# Reshaping a minibinder against a purine NTP pyrophosphatase

The surface this binder covers combines helices, strands and loops, with aromatic side chains set among charged ones. It belongs to a non-canonical purine NTP pyrophosphatase from Bacillota, and the binder is a 63-residue protein with four helices.

Target sequence: MDVLIGTTNPSKVQMFERMLQGHGLTFLTLGDLGVFQEPQETGATPEENARIKAAFYGRIHPRVICNDSGLYFAALSLDDPRQPGLHVRTPRGVRLDDEQMIAYYAALARSLGGRARALYLNGYAVCREGRVFSLAENDLTDETGSFDMVDRPSPQRHPGWPLDSLSIDRRTGAYFTDDAAEEAVSEAERLEAQARRARLVRFLETSLGL

Starting binder: MKELFREALRLYFEYLDAEEAGMTLKEFIDKNIKDKELRYIFRQFVRFAPADVLQEFYEEYVQ

Folding the sequences together gives this model.
């Protein structure tokens, strides 16, 4: 049984392959099929965008898995134009470097009161023989997956991860750039991730008829 | 850098297997990951996978 992964990201392909190992599946990428067209992602949520992609690629292949994710501020409505969504590095339509990212998001956090709860939202979709199924992994009420973004950057930097200098672990109060935050990524986060992986695997198996 | 990202992903899958056998995250990191940069990338997989933040990191370090 062949399943198309509607992405060019090798990490996503590997993740789905691992989640569905043992079913005798063969996984295809967009590159394997020579597909370079992408649908407009006009949804307000990652789940809606995953559905749009799965329906689009489902016209080309009978079994498709798509996902989408984005950065959201809990205090804003999902369709607020200030929501980064998938445009984390391109909130102004052009790519920002690390220091520009820090300045932009510090100003956004200031406009939200100087400390604002933020999180990544994740959505998944399957198209099987023209029928679309979807899963919202989380929503804006997800406290366990949340961190705070603040308007006062840490002086420490993680190159390539500029938002770590603005992000505070809500359990420890430490910036993501602090060693203490690394040690605090702990049992509770692990258990929640484990539960979400189990839910996702069950969704994929059911939706694909496995 | 590409090698470092791929090594972190391989370690993430090893961790998922070790976790099923009862190893904690701290035990896995202490035993298997000494390099600070590799440890940091690995923790991003634990925290955010399978999120598009990994794609942004991939583009920064693999290209």
């Amino acid at each position: 049984m062949d399943v198309l992964i509607g992405t060019t990201n090798p990490s996503k392909v590997q993740m789905f392959e691992r989640m569905l190992q043992g079913h005798g599946l063969t996984f295809l990428t967009l590159g394997d099929l020579g597909v370079f067209q992408e649908p407009q992602e006009t949804g307000a949520t990652p789940e809606e965008n995953a559905r749009i992609k799965a329906a689009f690629y489902g016209r080309i292949h009978p079994r498709v898995i798509c996902n989408d994710s984005g950065l959201y501020f809990a205090a804003l409505s999902l369709d607020d134009p200030r929501q980064p969504g998938l445009h984390v590095r391109t909130p102004r339509g052009v790519r920002l470097d690390d220091e520009q990212m820090i300045a932009y998001y510090a100003a956004l956090a200031r406009s939200l009161g100087g400390r604002a709860r933020a999180l990544y939202l994740n959505g998944y979709a399957v198209c099987r023989e023209g029928r679309v199924f979807s899963l919202a992994e989380n929503d804006l009420t997800d406290e366990t997956g949340s961190f705070d973004m603040v308007d006062r950057p840490s002086p420490q930097r993680h190159p390539g991860w500029p938002l770590d200098s603005l992000s505070i672990d809500r359990r420890t109060g430490a910036y993501f750039t602090d060693d203490a935050a690394e040690e605090a990524v702990s049992e509770a986060e692990r258990l929640e991730a484990q539960a979400r992986r189990a839910r996702l695997v069950r969704f994929l198996e059911t939706s694909l008829g496995l | 850098m590409k090698e470092l990202f791929r090594e972190a992903l391989r370690l993430y899958f090893e961790y998922l297997d070790a976790e099923e056998a009862g190893m904690t995250l701290k035990e896995f990191i202490d035993k298997n990951i000494k390099d600070k940069e590799l440890r940091y990338i690995f923790r991003q997989f634990v925290r955010f996978a399978p999120a598009d933040v990994l794609q942004e990191f991939y583009e920064e370090y693999v290209q």

Every structure, and every gain, loss or tie described here, is a computed estimate and not a measurement. Each mutant is compared with the parent, meaning the best design so far. Substitutions always refer to the binder.

## Around the edges of the site

Against the target, p.Phe13Trp + p.Arg43His + p.Pro50Tyr makes for a binder predicted to be about as good as the parent. In helix 1, Trp13 still rests on target Met15 and Arg18 but trades Gln14 for Arg197. His43, in helix 3, keeps the arginine's hydrogen bond to the backbone of target Glu182. In the loop before helix 4, Tyr50 leaves target Met15 and Tyr124 for Glu137 and Arg196. The binder shifts, apparently exchanging contacts for others of similar worth, and the parent stays.

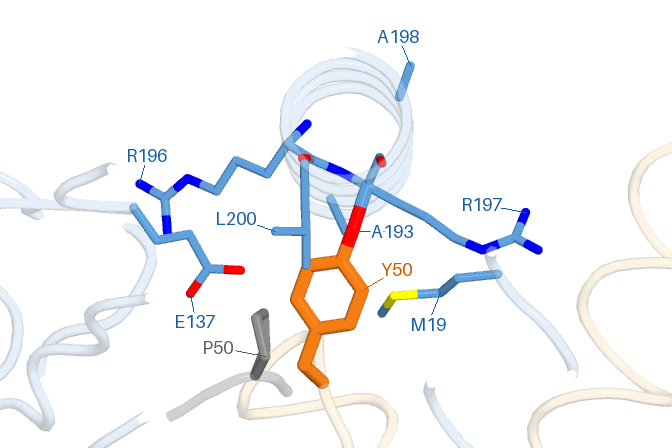
The p.Pro50Tyr site near target Glu137 and Arg196, with the old binder laid onto the new pose, the old side chain gray, the new one orange and target residues blue. Throughout, dashed lines are the polar contacts of just the one model drawn; the text follows the consensus of the predictions, so the two can differ.

With p.Gln55Asn + p.Phe57Trp in place, predicted binding stays level. Both positions lie in helix 4. The shorter amide of Asn55 adds a hydrogen bond to target Asn9, while Trp57 leans on target Trp161 as phenylalanine does. The larger ring finds no new partner, and neither substitution is kept.

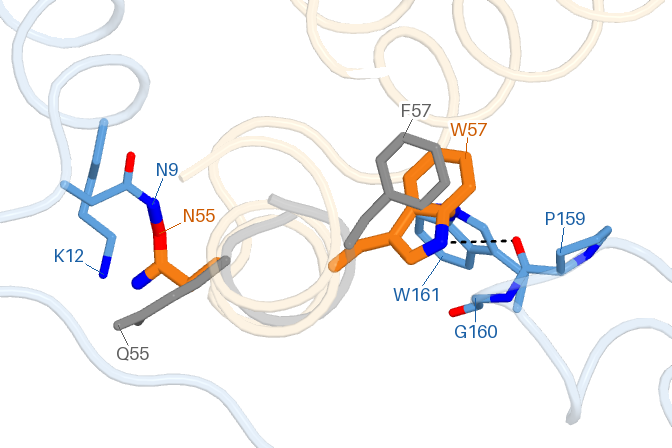
Substitutions p.Gln55Asn + p.Phe57Trp beside target Asn9, Lys12 and Trp161.

The modelled effect of p.Glu19Thr + p.Tyr58Met + p.Glu60Gln on target engagement is negligible. The binder gives up salt bridges from Glu19 to target Arg190 and Arg197, and from Glu60 to Arg89 and Arg95. Met58 also loses the tyrosine's contact with target Pro10. Removing the charge at binder position 60, close to target Asp98, may offset some of this, as may the shifted pose. The parent is unchanged.

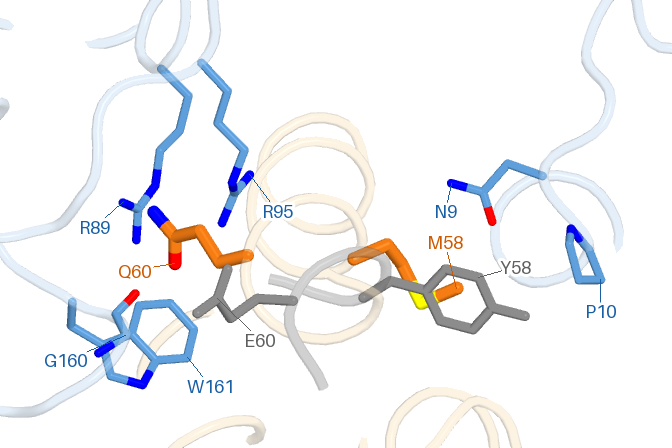
Substitutions p.Tyr58Met + p.Glu60Gln with target Pro10, Arg89 and Arg95.

## The surface around target Trp161 and Tyr120

The p.Tyr40Ile + p.Glu56Asp mutant is predicted to bind the target far better. In helix 3, Tyr40 hydrogen-bonds to target His158 and Asp164 and touches Trp161, whereas Ile40 simply packs against His158. Binder Gln44 now bonds to Asp164, which suggests that removing the bulky ring lets a neighbor take over. Asp56 rests against target Arg89 without the glutamate's salt bridge or hydrogen bond, and binder Phe45 and Gln55 gain contacts with target Met15 and Asn9. The gain may reflect a better overall fit, though neither substitution can be credited alone. This mutant becomes the parent.

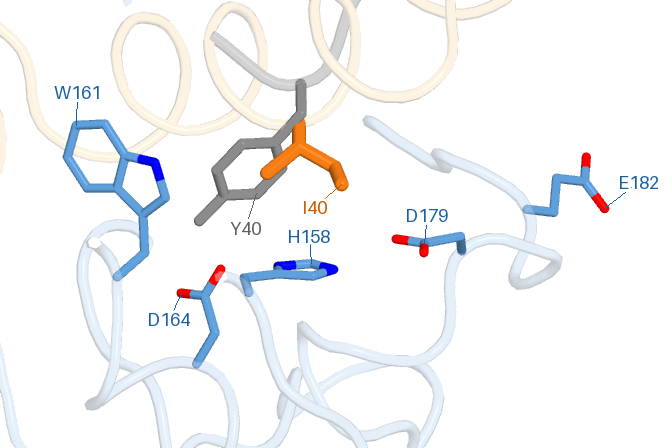
The p.Tyr40Ile site among target His158, Trp161 and Asp164.

Adding p.Val53Pro + p.Leu54Ile + p.Gln63Lys helps predicted binding. Pro53 still sits against target Tyr120 and Ile54 against Trp161, while Lys63, at the chain's end, has no lasting contact. Since the partners are the same, they do not explain the gain. Proline is well suited to the first turn of a helix and may steady the start of helix 4. All three substitutions carry forward.

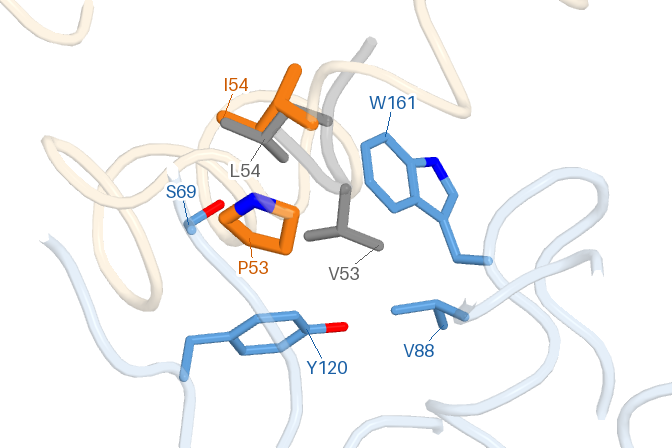
Substitutions p.Val53Pro + p.Leu54Ile facing target Tyr120 and Trp161.

On its own, p.Gln44Asn makes for a better binder in the prediction. Like glutamine, Asn44 packs against target Trp161 and hydrogen-bonds to Asp164, but with a side chain one carbon shorter. Binder Asp52 also gains packing against target Val88 and Tyr120. The shorter amide plausibly does the same job with less flexibility and lets the binder settle closer. It joins the parent.

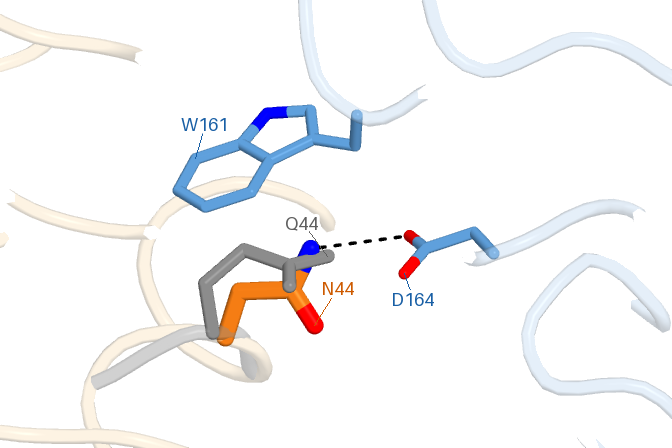
The p.Gln44Asn site next to target Trp161 and Asp164.

With p.Pro50Gly + p.Ala51Lys + p.Glu60Asn in place, computed binding rises. Where Pro50 touches target Tyr124, Gly50 uses its backbone to hydrogen-bond to Asn67 and Asn122 on the target's strands. Glycine has a backbone NH that proline lacks, and its small size probably allows a close approach. Lys51 keeps the packing against target Tyr120 and adds a bond to its backbone. Asn60 replaces a salt bridge to target Arg95 with a hydrogen bond, and binder Glu20 gains a salt bridge to target Arg18. The three substitutions pass together into the new parent.

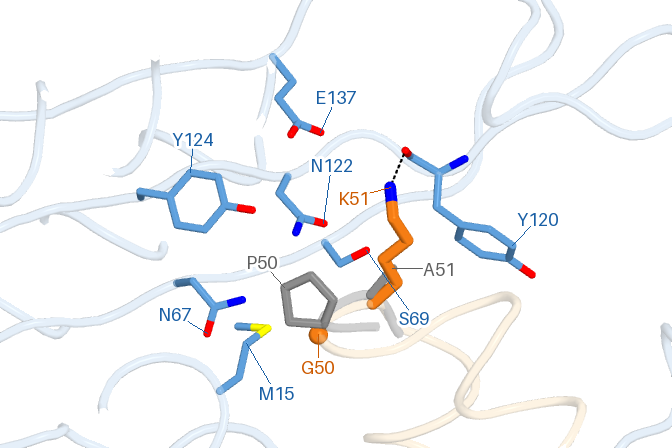
Substitutions p.Pro50Gly + p.Ala51Lys near target Asn67, Tyr120 and Asn122.

## The binder's helix 1 and the target's Pro10 to Arg18 stretch

For p.Phe13Leu + p.Glu19Asp + p.Ile41Val, predicted target engagement is comparable to the parent's. Leu13 only grazes target Gln14, Met15 and Arg18, which the phenylalanine covers, and Val41 keeps the contact with Trp161. Asp19 forms salt bridges to target Arg190 and Arg197, but binder Arg43 loses its own to Asp179 and Glu183. Gains and losses seem to cancel, so the parent stays.

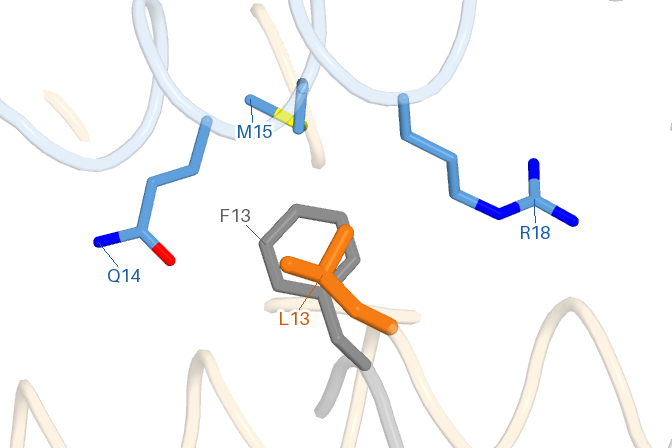
The p.Phe13Leu site against target Gln14, Met15 and Arg18.

The p.Phe13Tyr + p.Arg47Lys + p.Gly50Ile mutant is expected to bind far worse and is set aside. Tyr13 hydrogen-bonds to the backbone of target Met15 but no longer packs on Gln14. Lys47 keeps target Phe176 while exchanging Glu183 for Asp169 and Glu189. Ile50 loses the bonds to target Asn67 and Asn122 and meets Ala193 as the binder shifts. That loss is a likely contributor. The earlier mutant with a bulky Tyr50 holds level, but its proline parent has no such bonds to lose.

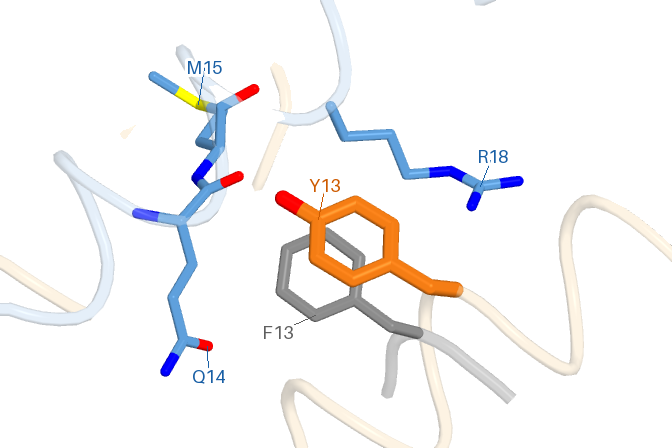
The p.Phe13Tyr site with target Gln14, Met15 and Arg18.

The single substitution p.Leu9Pro hurts predicted binding and is not kept. Leu9 packs against target Pro10, Ser11 and Gln14, and proline no longer reaches Pro10. Further along helix 1, Phe13 loses target Gln14, and Leu16 and Glu20 lose Arg18. Unlike Pro53 at a helix start, Pro9 falls mid-helix, where it cannot donate the usual backbone hydrogen bond and probably distorts the binding face.

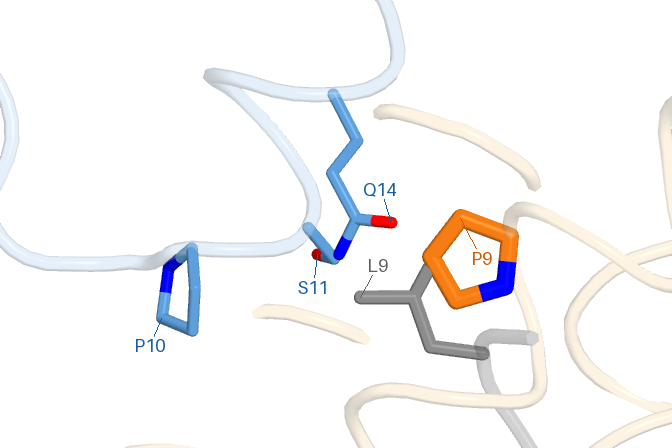
The p.Leu9Pro site opposite target Pro10, Ser11 and Gln14.

## The binder's helices 3 and 4

Against the target, p.Arg39Thr + p.Asp52Glu + p.Tyr58Phe makes for a far worse predicted binder. Arg39 has only a faint contact to lose, with target Asp179. Asp52, however, nestles among target Ser69, Val88 and Tyr120, and the longer Glu52 holds none of them. Phe58 lacks the hydroxyl that can bond to the backbone of target Thr8, and it only brushes Asn9. The pose shifts. Because the Met58 mutant holds level on the starting design, a poor fit at position 52 is the stronger suspect, though it is not isolated. The parent stays.

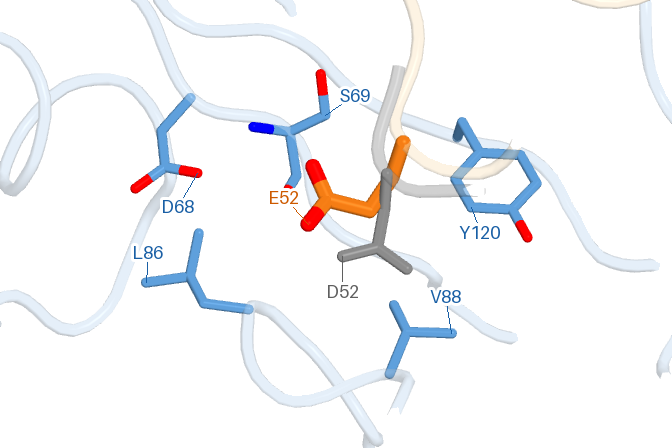
The p.Asp52Glu site among target Ser69, Val88 and Tyr120.

With p.Ile40Val + p.Ile54Tyr in place, modelled binding falls sharply. Val40 still packs against target His158, and Tyr54 keeps Trp161 while reaching Lys12. Yet the binder moves, its Leu16 and Glu20 lose target Arg18, and its Lys51 ends up near the like-charged target Arg196. The tyrosine may be too large for this space. Neither substitution is retained.

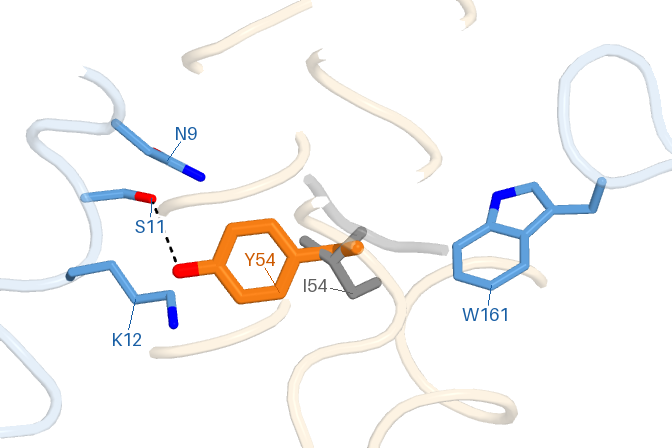
The p.Ile54Tyr site near target Lys12 and Trp161.

The predicted effect of p.Phe48Ser + p.Gln55Tyr is a large drop in target engagement. Phe48 lies against an aromatic cluster of target Tyr120, Phe147 and Phe176, which the small, polar serine leaves behind. Tyr55 gives up the glutamine's hydrogen bonds to target Asn9 and Lys12, bonding to Asn67 and packing on Met15 in a shifted pose. Lost aromatic packing and added bulk could both contribute, and the parent is kept.

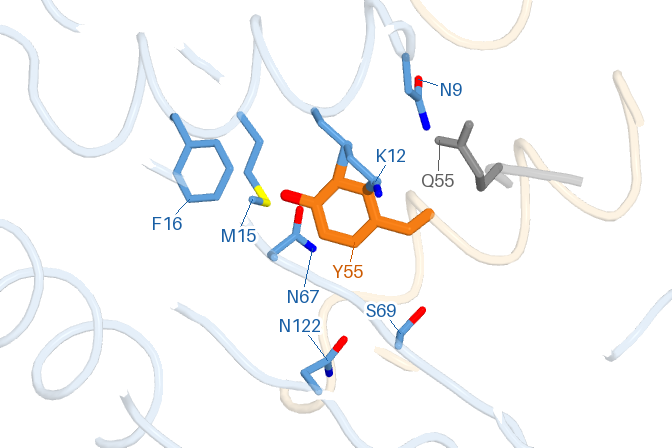
The p.Gln55Tyr site with target Asn9, Lys12, Met15 and Asn67.

The p.Phe13Ser + p.Ile40Gly + p.Phe48Met mutant is predicted to bind far worse and is discarded. Ser13 hardly reaches target Gln14 and Arg18, and Gly40 scarcely meets His158. Met48 keeps target Tyr120 and finds Trp161, but loses Phe147 and Phe176. Nonpolar packing thins in several places at once, so the cost cannot be assigned to any one of them.

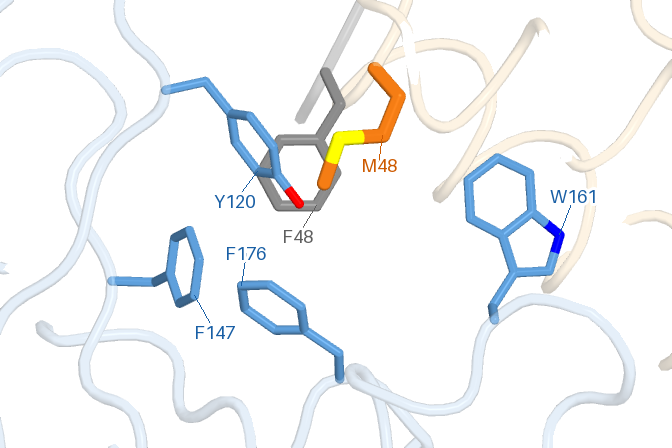
The p.Phe48Met site among target Tyr120, Phe147, Trp161 and Phe176.

## The arginines along the rim

The combination p.Arg6Glu + p.Leu16Glu + p.Ile41Met neither helps nor hurts computed binding. Binder position 6 stays out of steady contact, and Met41 only skims target Trp161. Glu16 replaces leucine's packing on target Arg18 with salt bridges to Arg18 and Arg197, but binder Glu20 loses its bridge to Arg18. One acid seems to stand in for another, and the parent stays.

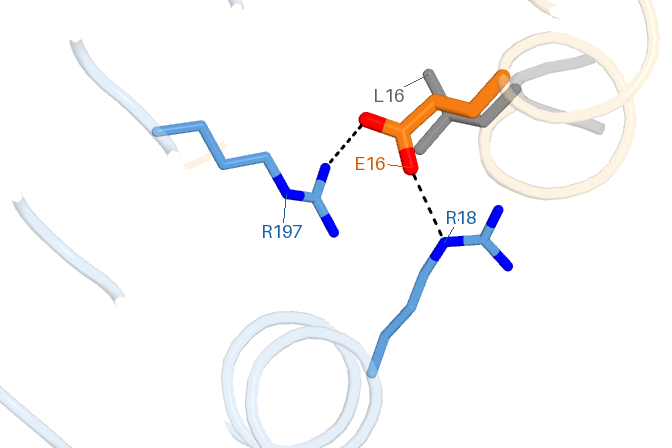
The p.Leu16Glu site beside target Arg18 and Arg197.

## What this target wants

The best design, predicted to bind far better than the start and with a confidently modelled interface, carries p.Tyr40Ile + p.Gln44Asn + p.Pro50Gly + p.Ala51Lys + p.Val53Pro + p.Leu54Ile + p.Glu56Asp + p.Glu60Asn + p.Gln63Lys.

Final binder: MKELFREALRLYFEYLDAEEAGMTLKEFIDKNIKDKELRIIFRNFVRFAGKDPIQDFYENYVK

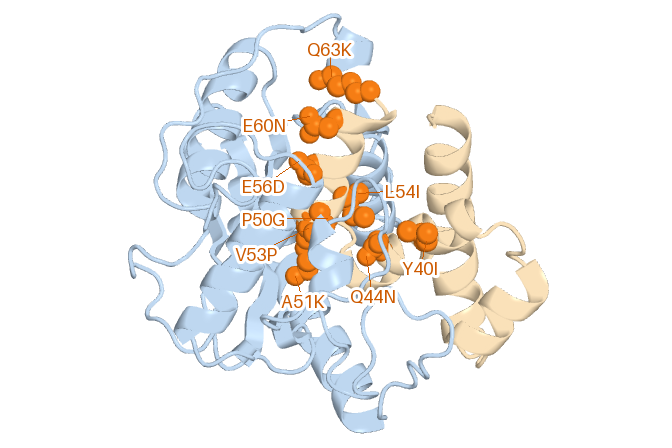
The whole final complex, with the target pale blue, the binder pale orange and side chains that differ from the start as orange spheres.

The predictions favor compact side chains at the center of the interface. Binder Ile40 fits against target His158, Ile54 against Trp161, and Asn44 against Trp161 and Asp164, with Asn44 the one gain traced to a single substitution. They also favor Gly50, Lys51, Asp52 and Pro53 against the target's strands, and an aromatic Phe48 against target Tyr120, Phe147 and Phe176.

Around that center, the favored design keeps nonpolar Leu9 and Phe13 on the target's Pro10 to Arg18 stretch. Its polar Gln55 meets target Asn9 and Lys12, and its Asp56 and Asn60 face the patch formed by target Arg89 and Arg95. Mutants with extra salt bridges from binder positions 16 or 19 bring no net predicted gain.

The predictions argue against proline in the middle of helix 1. With less certainty, since these substitutions come in groups, they also argue against adding bulk at binder positions 50, 52, 54 and 55, removing the ring at 48, or stripping away the nonpolar side chains at 13 and 40.